# Substitutions in a minibinder against a Cytophagales ABC transporter ATPase

The target was an ABC transporter ATPase from Cytophagales, possibly a single domain of it.

Target sequence: MIVPINELPATSRLWVYQADRDLTDEELEAIRPALYSFLDQWAAHGKALSAAGDFAFNRFLVIAVNEEQHGASGCSIDASVHFIKDLGNKLNINFFDRTKVLYLDKNDKINSKSLGEIKKEVIEGNLSPETRIFNTAVTTKKNFDDSFVINIKESWLNKWLPSTV

Starting binder sequence: QASENMRAVFKEFYEEYKENLEELKKELSERSDLTPEQRRLIERRIRMYERYLERLERLIARLEEKEKAAQ

Here is the predicted structure of the unmutated complex.
Amino acid sequence: MIVPINELPATSRLWVYQADRDLTDEELEAIRPALYSFLDQWAAHGKALSAAGDFAFNRFLVIAVNEEQHGASGCSIDASVHFIKDLGNKLNINFFDRTKVLYLDKNDKINSKSLGEIKKEVIEGNLSPETRIFNTAVTTKKNFDDSFVINIKESWLNKWLPSTV
Amino acid sequence: QASENMRAVFKEFYEEYKENLEELKKELSERSDLTPEQRRLIERRIRMYERYLERLERLIARLEEKEKAAQ
Repeated sequence: MIVPINELPATSRLWVYQADRDLTDEELEAIRPALYSFLDQWAAHGKALSAAGDFAFNRFLVIAVNEEQHGASGCSIDASVHFIKDLGNKLNINFFDRTKVLYLDKNDKINSKSLGEIKKEVIEGNLSPETRIFNTAVTTKKNFDDSFVINIKESWLNKWLPSTV
Repeated sequence: QASENMRAVFKEFYEEYKENLEELKKELSERSDLTPEQRRLIERRIRMYERYLERLERLIARLEEKEKAAQ
């Protein structure tokens, strides 16, 4: 059963799916009902999950479950992946892009680089330590709320920052 | 052409939501075993789909107007 995401406990399990392109506001308006309908009917072992989800930054699909009483099963997770795959096929989007690291440029627009490319940019000093990147490895609502958008200096890329005097 | 393809996709979502709405209305009218809570849930879902259909209908109409203006 769907609930507002801001009502989920901090310990809620969370998935972030990264799209391979931005979605338009029109695309989001058209597909949010499909997401909400899926979440409202989403179940494990015949029992409804307390679930939430939305799209973030016109690029990420986010779903979360309050597992304090009843958790997602392998079959229920497979159902969500199938739904997301079908949704993406209708829009010619791959929501399972794991090949790019996304960051915000000075105009708050999303840019993308491969892992090797972004490491090189950081090593060479071409991206400031304050550059905001998207941490798609978050797995709880708390980690999402606290750490989804982080500066390079606070991220796993910090170790490649050039030394300053 | 990109606009025509997107309009076709949005029409597919419109028909899917319309079918889901009709199924919910049928469930509400035909099931005698619904609890008060289950009835409220179905009614909420009906209201959600009605709003989504109205918004999507306006979106499709706007795309049709843009296509005519670009001719």

All structures and changes in binding described here came from computation, and none was measured.

## Design 1

Tyr17→Asn/Arg44→Leu/Tyr52→Lys scored far below the starting binder, which remained the working design. Originally, Tyr17 in binder helix 1 hydrogen-bonded to the target backbone at Ala30 and Ala34 and lay against Pro33 and Ala34. In helix 2, Arg44 formed a salt bridge with target Asp40, and Tyr52 rested on target Pro33 and Tyr36. The variant could not be placed reliably on the target, and no single substitution could be blamed.

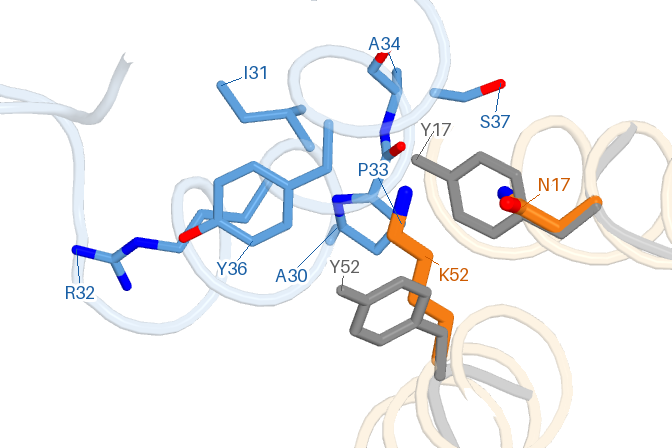
Tyr17→Asn and Tyr52→Lys overlaid on the earlier pose, with old side chains gray, new ones orange and target residues, including Pro33, Ala34 and Tyr36, blue. Dashes in these pictures mark polar contacts in a single prediction; the text follows the consensus of the predictions, so the two can differ.

## Design 2

Glu16→Asp/Arg44→Leu/Arg45→Trp underperformed heavily in silico. It shortened the helix 1 side chain that paired with target Lys90 and removed the arginines that formed salt bridges with target Asp40. Binder Arg45 had also hydrogen-bonded to that aspartate's backbone. Lost charge pairing was a plausible cause, although no dependable model of the complex emerged.

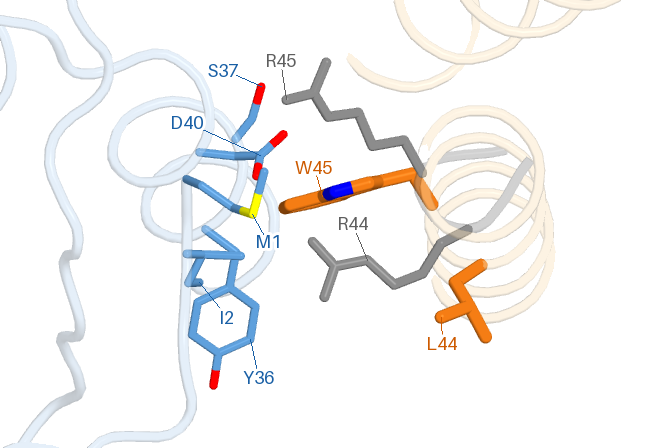
Arg45→Trp and Arg44→Leu near target Met1, Ile2 and Asp40.

## Design 3

Phe10→Tyr/Tyr17→Asn/Tyr52→Lys also scored far below the working design, with an uncertain binding mode. In helix 1, Phe10 had contacted target Glu26, Glu27 and Ala30. Any effect of adding a hydroxyl there was obscured by the loss of the rings at binder positions 17 and 52, a loss shared with design 1.

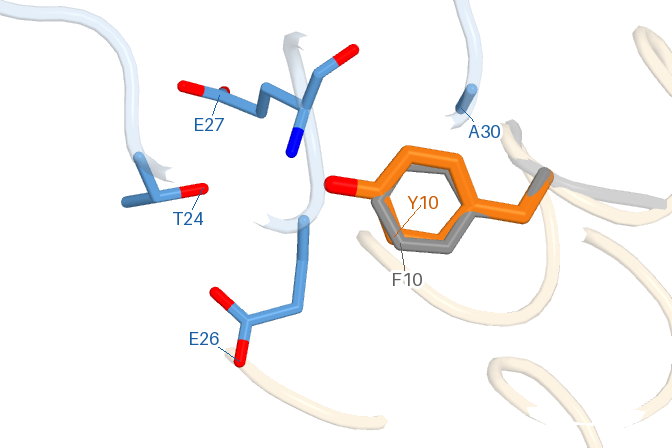
Phe10→Tyr overlaid on the earlier pose, beside target Glu26, Glu27 and Ala30.

## Design 4

Tyr52→Lys alone scored far below the working design and left no reliable placement. A flexible, charged side chain replaced the ring that had covered target Pro33 and Tyr36. Aromatic faces pack well against proline and other aromatic rings, so this patch probably needed a broad surface that lysine could not supply.

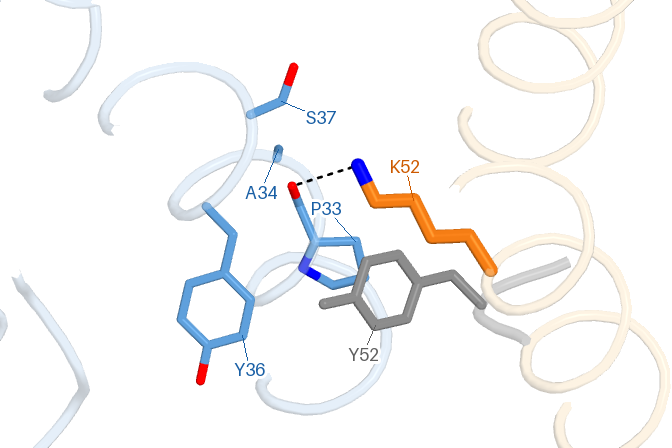
Tyr52→Lys opposite target Pro33 and Tyr36.

## Design 5

On its own, Tyr17→Asn underperformed in silico, though less severely than Tyr52→Lys. The new contacts could not be established. Asparagine is short and polar, and was presumably a poor match for the nonpolar surface of target Pro33 and Ala34 that the tyrosine had occupied.

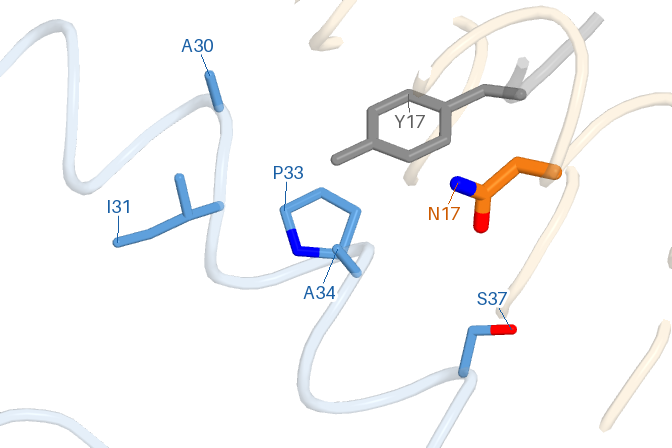
Tyr17→Asn beside target Ala30, Pro33 and Ala34.

## Design 6

Tyr17→Phe/Tyr52→Asp/Leu56→Trp scored below the working design and yielded no trustworthy arrangement. Binder position 17 lost its hydrogen-bonding hydroxyl, position 52 exchanged its ring for a charge, and position 56, which met target Ala30 from helix 2, became much bulkier. Design 4 made the aspartate a likely contributor, but its effect was not isolated.

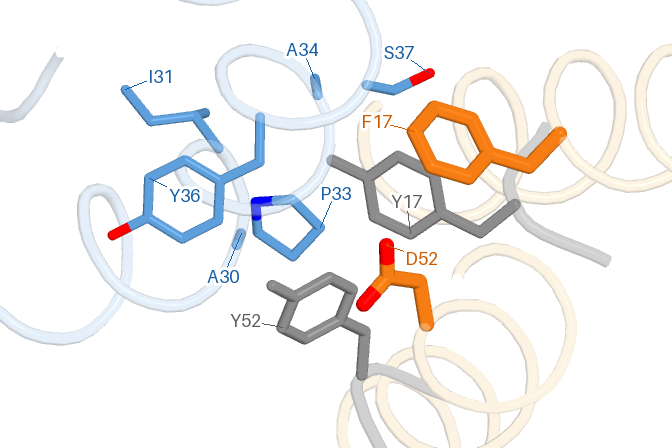
Tyr17→Phe and Tyr52→Asp around target Pro33, Ala34 and Tyr36.

## Design 7

With Glu16→Tyr, the binder underperformed the working design in silico. The glutamate had formed a salt bridge with target Lys90, which a neutral tyrosine could not reproduce. That loss may have explained the result, though the variant's position on the target was unresolved.

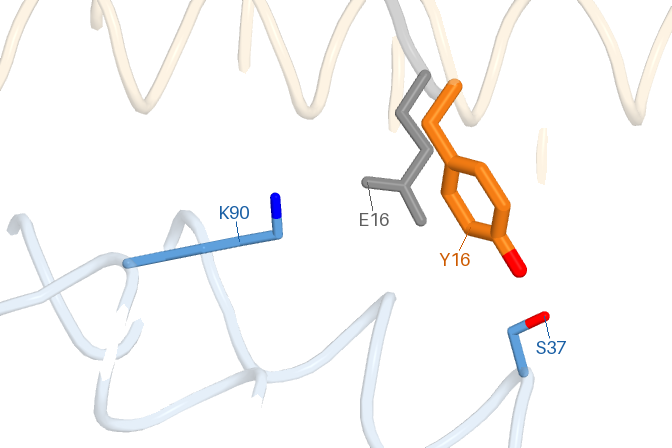
Glu16→Tyr with target Ser37 and Lys90.

## Design 8

The charge reversal Glu16→Arg likewise scored below the working design, which was still the starting binder. No reliable complex was obtained. Arginine could have repelled target Lys90, but the similar result with tyrosine suggested that losing the glutamate was the common cause.

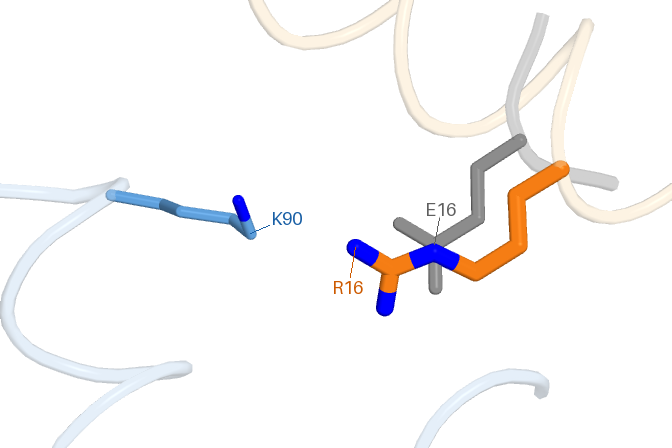
Glu16→Arg next to target Lys90.

## Design 9

Tyr17→Leu scored far above the starting binder and became the working design. Leucine gave up the hydrogen bonds to the target backbone and nestled against target Pro33 and Ser37. Along helix 1, Val9 gained packing and Glu12 a salt bridge with target Lys90, while Phe13 reached target Ala30. In helix 2, Arg44 lost its salt bridge to target Asp40, and Arg45 its backbone hydrogen bond to the same residue.

Set against the asparagine result, this suggested that position 17 favored a moderately sized nonpolar side chain, and that the tyrosine's hydrogen bonds were dispensable.

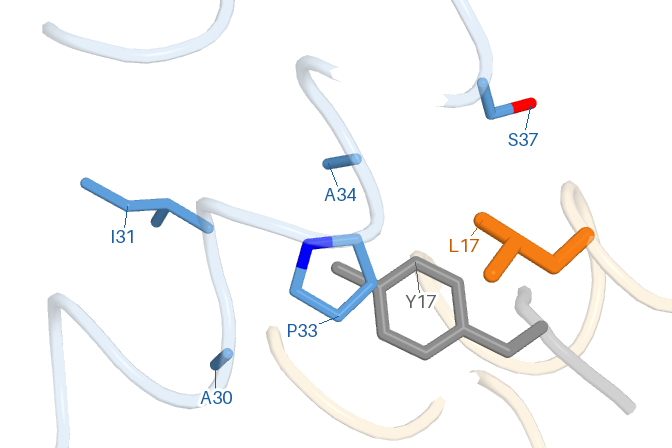
Tyr17→Leu facing target Pro33, Ala34 and Ser37.

## Design 10

Arg45→Asp underperformed the new working design by a wide margin in silico. Arg45 had lain against target Met1 while pairing with target Asp40. Aspartate lacks arginine's reach and would set one negative charge near another. This was a likely explanation, although the variant's contacts could not be modelled with confidence.

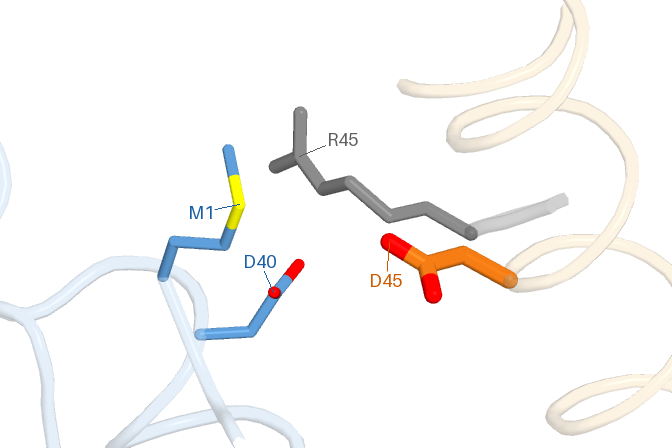
Arg45→Asp near target Met1 and Asp40.

## Design 11

Phe13→Leu/Leu56→Phe/Arg62→Leu scored far below the working design and had no well-defined binding mode. Binder Phe13 had occupied a nonpolar patch formed by target Ala30, Ile31, Ala34 and Leu87. In helix 2, Leu56 had contacted target Ala30 and Pro33, and Arg62 had paired with target Glu29. Poorer filling of the patch, crowding at position 56 or the missing salt bridge could each have contributed.

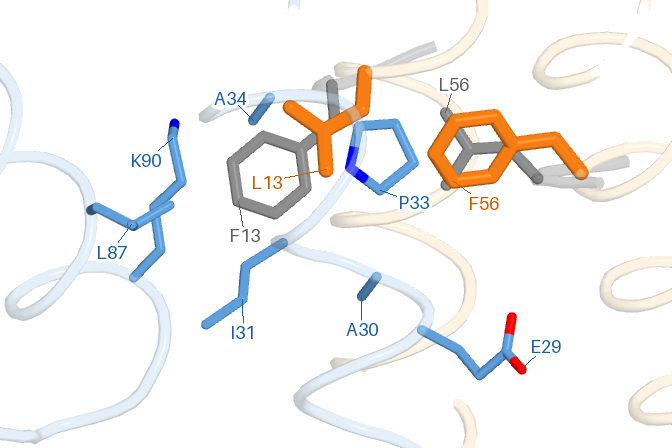
Phe13→Leu and Leu56→Phe among target Ala30, Ile31, Pro33 and Leu87.

## Design 12

Arg44→Trp greatly outperformed the working design in silico and was carried forward alongside Leu17. Since design 9, Arg44 had lacked a stable partner, whereas tryptophan lay across Ile2, Val3 and Pro4 in the target's N-terminal loop. Covering these nonpolar residues with a large ring probably drove the gain.

Nearby, binder Leu41 reached target Val3, and binder Arg40 formed a salt bridge with target Glu7. The improvement came even though binder Glu37 approached that same acidic residue, Phe13 lost contact with target Ile31, and Leu17 with target Ser37.

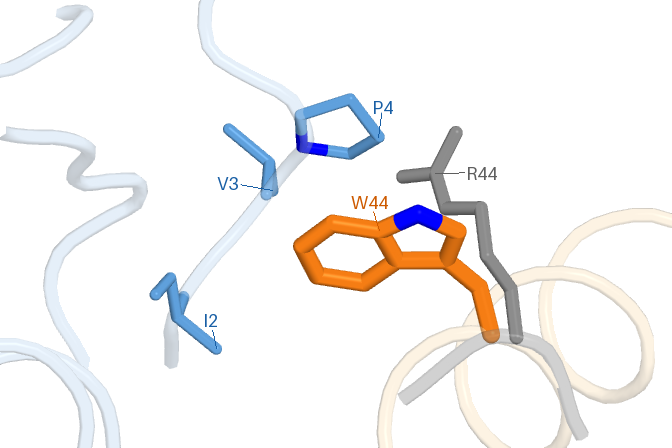
Arg44→Trp at target Ile2, Val3 and Pro4, with the old binder overlaid on the new pose.

## Design 13

Phe13→Trp/Tyr52→Trp/Leu56→Tyr scored about level with the working design and was not retained. Binder Trp13 exchanged target Ala30 for Ile31, Trp52 stayed on target Pro33 and Tyr36, and Tyr56 hydrogen-bonded to the target backbone at Ala30 and Ala34. Binder Arg55 also engaged target Glu29.

These gains may have been offset by losses between binder Glu12, Leu17 and Met48 and target Lys90, Pro33 and Ile2, respectively. Larger aromatic residues thus appeared tolerable, at least in this combination.

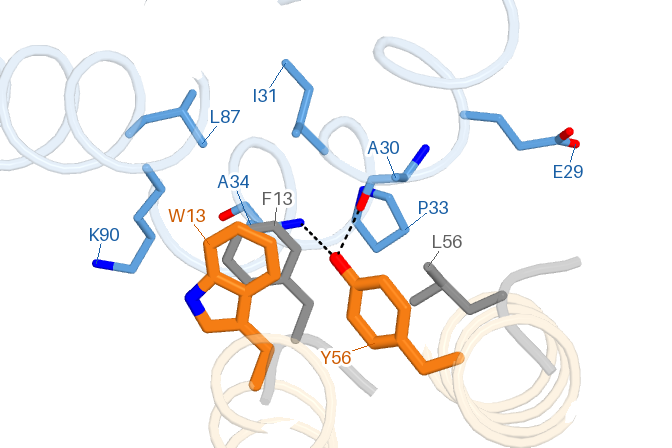
Phe13→Trp and Leu56→Tyr with target Ala30, Pro33, Ala34 and Leu87.

## Design 14

Glu12→Asp/Phe13→Met/Leu63→Val underperformed in silico. The shorter Asp12 no longer paired with target Lys90, and Met13 kept only target Ala34, losing Ala30, Leu87 and Lys90. Late in helix 2, Val63 gave up a marginal contact with target Glu26. Binder Leu56 and Leu59 also lost packing. The substitutions seemed to thin the interface across both helices, but their individual shares were unknown.

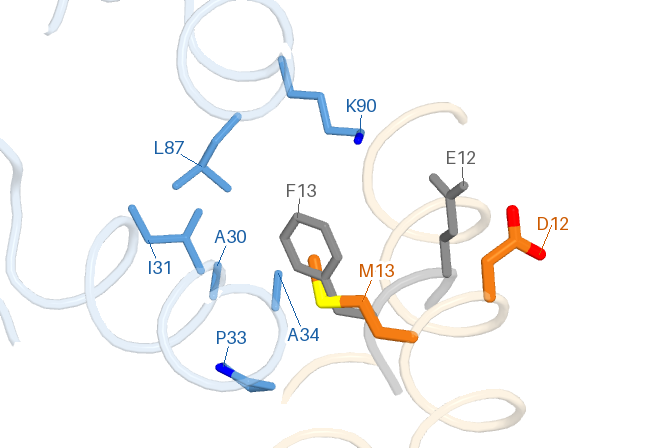
Phe13→Met and Glu12→Asp near target Ala34, Leu87 and Lys90.

## Design 15

Ala2→Arg scored on a par with the working design and was not kept. At the start of helix 1, neither side chain made lasting contact with the target, which probably explained the neutral result. A new contact between binder Arg45 and target Ile2 brought no evident benefit.

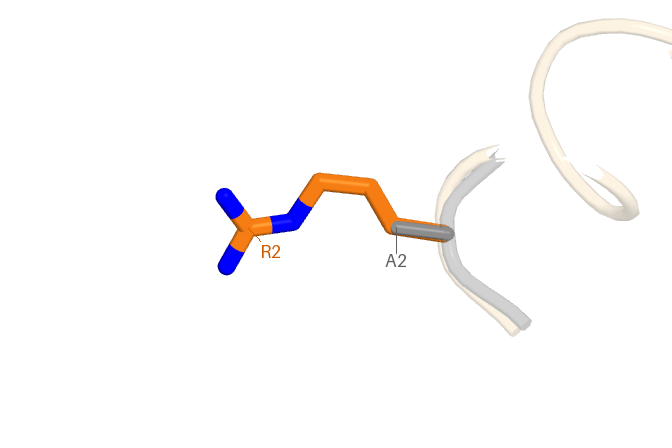
Ala2→Arg, with no target residue close enough to be drawn.

## Design 16

Glu12→Met/Leu41→Val/Leu56→Met scored far below the working design. Met12 still touched target Lys90 but could not form a salt bridge. The shorter Val41 retained target Met1 but lost Val3, and Met56 shifted from target Ala30 to Pro33. Binder Met6 and Phe13 also lost contact with target Leu91 and Ala30, respectively. The drop may have reflected these losses accumulating across the interface.

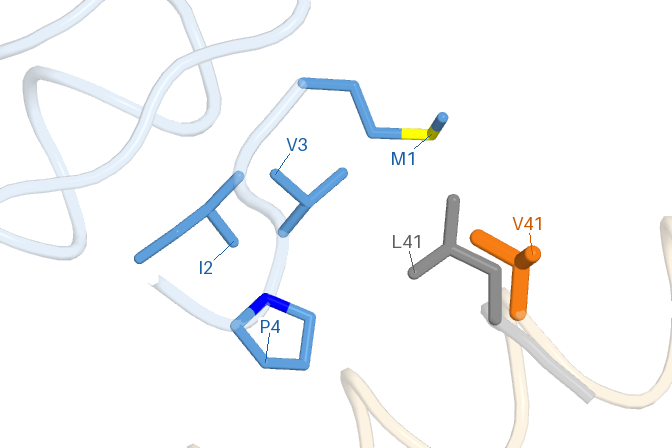
Leu41→Val beside target Met1, Ile2, Val3 and Pro4.

## Design 17

In silico, Phe10→Leu/Leu17→Ala/Leu59→Arg underperformed the working design. Leu10 preserved contact with target Ala30, but Ala17 left target Pro33 and only grazed Ser37. In helix 2, Arg59 kept target Glu26 while losing Glu29 and Ala30.

Elsewhere, binder Phe13 traded target Leu87 for Ile31, Asn20 lost its hydrogen bond to target Ser37, and Leu56 left target Ala30. Reduced nonpolar packing plausibly outweighed a new salt bridge between binder Arg55 and target Glu29.

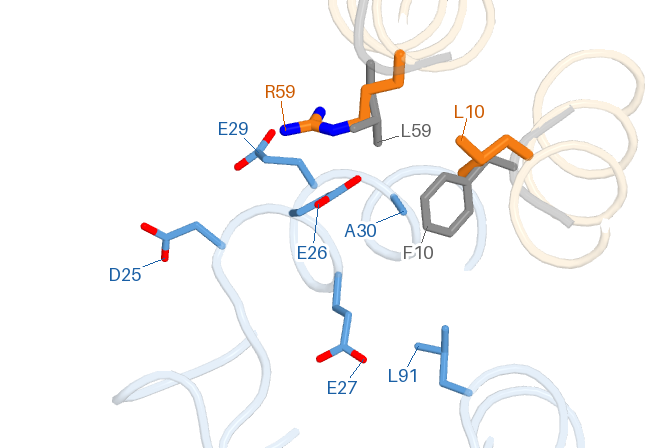
Leu59→Arg and Phe10→Leu around target Glu26, Glu29 and Ala30.

## Design 18

Leu63→Met scored about the same as the working design and was set aside. Leucine had only brushed target Glu26, and methionine found no consistent partner, as expected of a peripheral position. Added contacts from binder Phe10 to target Leu91 and from binder Arg45 to target Ile2 made no apparent difference.

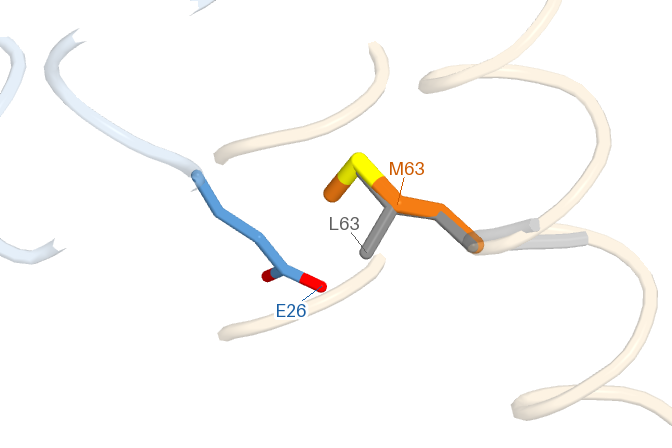
Leu63→Met near target Glu26.

## Design 19

Asn5→Tyr/Met6→Leu/Phe10→Tyr scored above the working design and replaced it. Early in helix 1, Asn5 had lacked a stable contact, whereas Tyr5 hydrogen-bonded to the backbone of target Lys90. Leu6 exchanged methionine's packing against target Leu91 for glancing contacts with target Glu26, Lys90 and Leu91. Tyr10 kept target Ala30 and added Glu26. The longer reach of the tyrosines may have helped, but no substitution was tested separately.

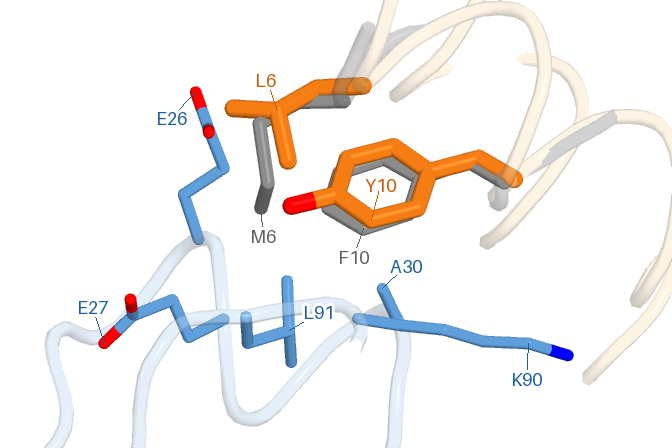
Phe10→Tyr and Met6→Leu with target Glu26, Ala30, Lys90 and Leu91.

## Final design and target preferences

Design 19 was the best overall. It carried Asn5→Tyr/Met6→Leu/Phe10→Tyr/Tyr17→Leu/Arg44→Trp, scored far above the starting binder and had a confidently predicted interface.

Final binder sequence: QASEYLRAVYKEFYEELKENLEELKKELSERSDLTPEQRRLIEWRIRMYERYLERLERLIARLEEKEKAAQ

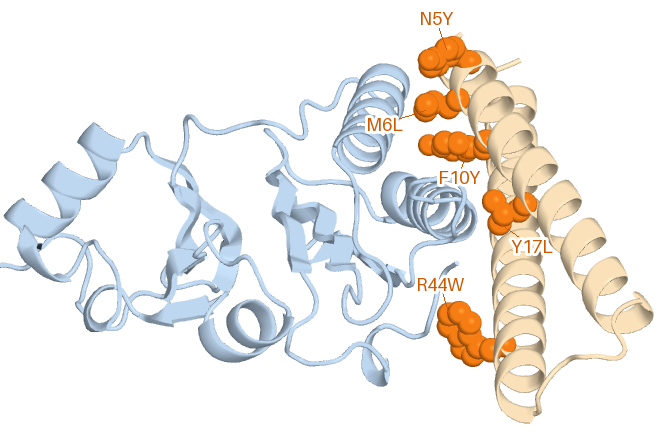
The final complex, with the target pale blue, the binder pale orange and side chains that differ from the start shown as orange spheres.

The predictions favored nonpolar coverage of the target helix around Ala30 and Pro33 and of the target's N-terminal loop. Single substitutions gave the clearest support for leucine at binder position 17, against target Pro33, and tryptophan at position 44, across target Ile2, Val3 and Pro4. Position 52 appeared to need an aromatic ring over target Pro33 and Tyr36. Combined substitutions gave weaker support for an aromatic residue at binder position 13, leucines at 41, 56 and 59, and tyrosines at 5 and 10.

Around this core, the predictions favored complementary charges, most clearly binder Arg45 opposite target Asp40. In the final model, binder Glu12, Arg40, Arg62 and Lys66 paired with target Lys90, Glu7, Glu29 and Glu26, respectively, while binder Glu16 hydrogen-bonded to target Ser37.

The binder changes to avoid, as judged by predicted binding, were lysine at position 52, aspartate at 45, asparagine at 17, and tyrosine or arginine at 16. Combinations that removed the ring at 13 or the glutamate at 12 were also disfavored.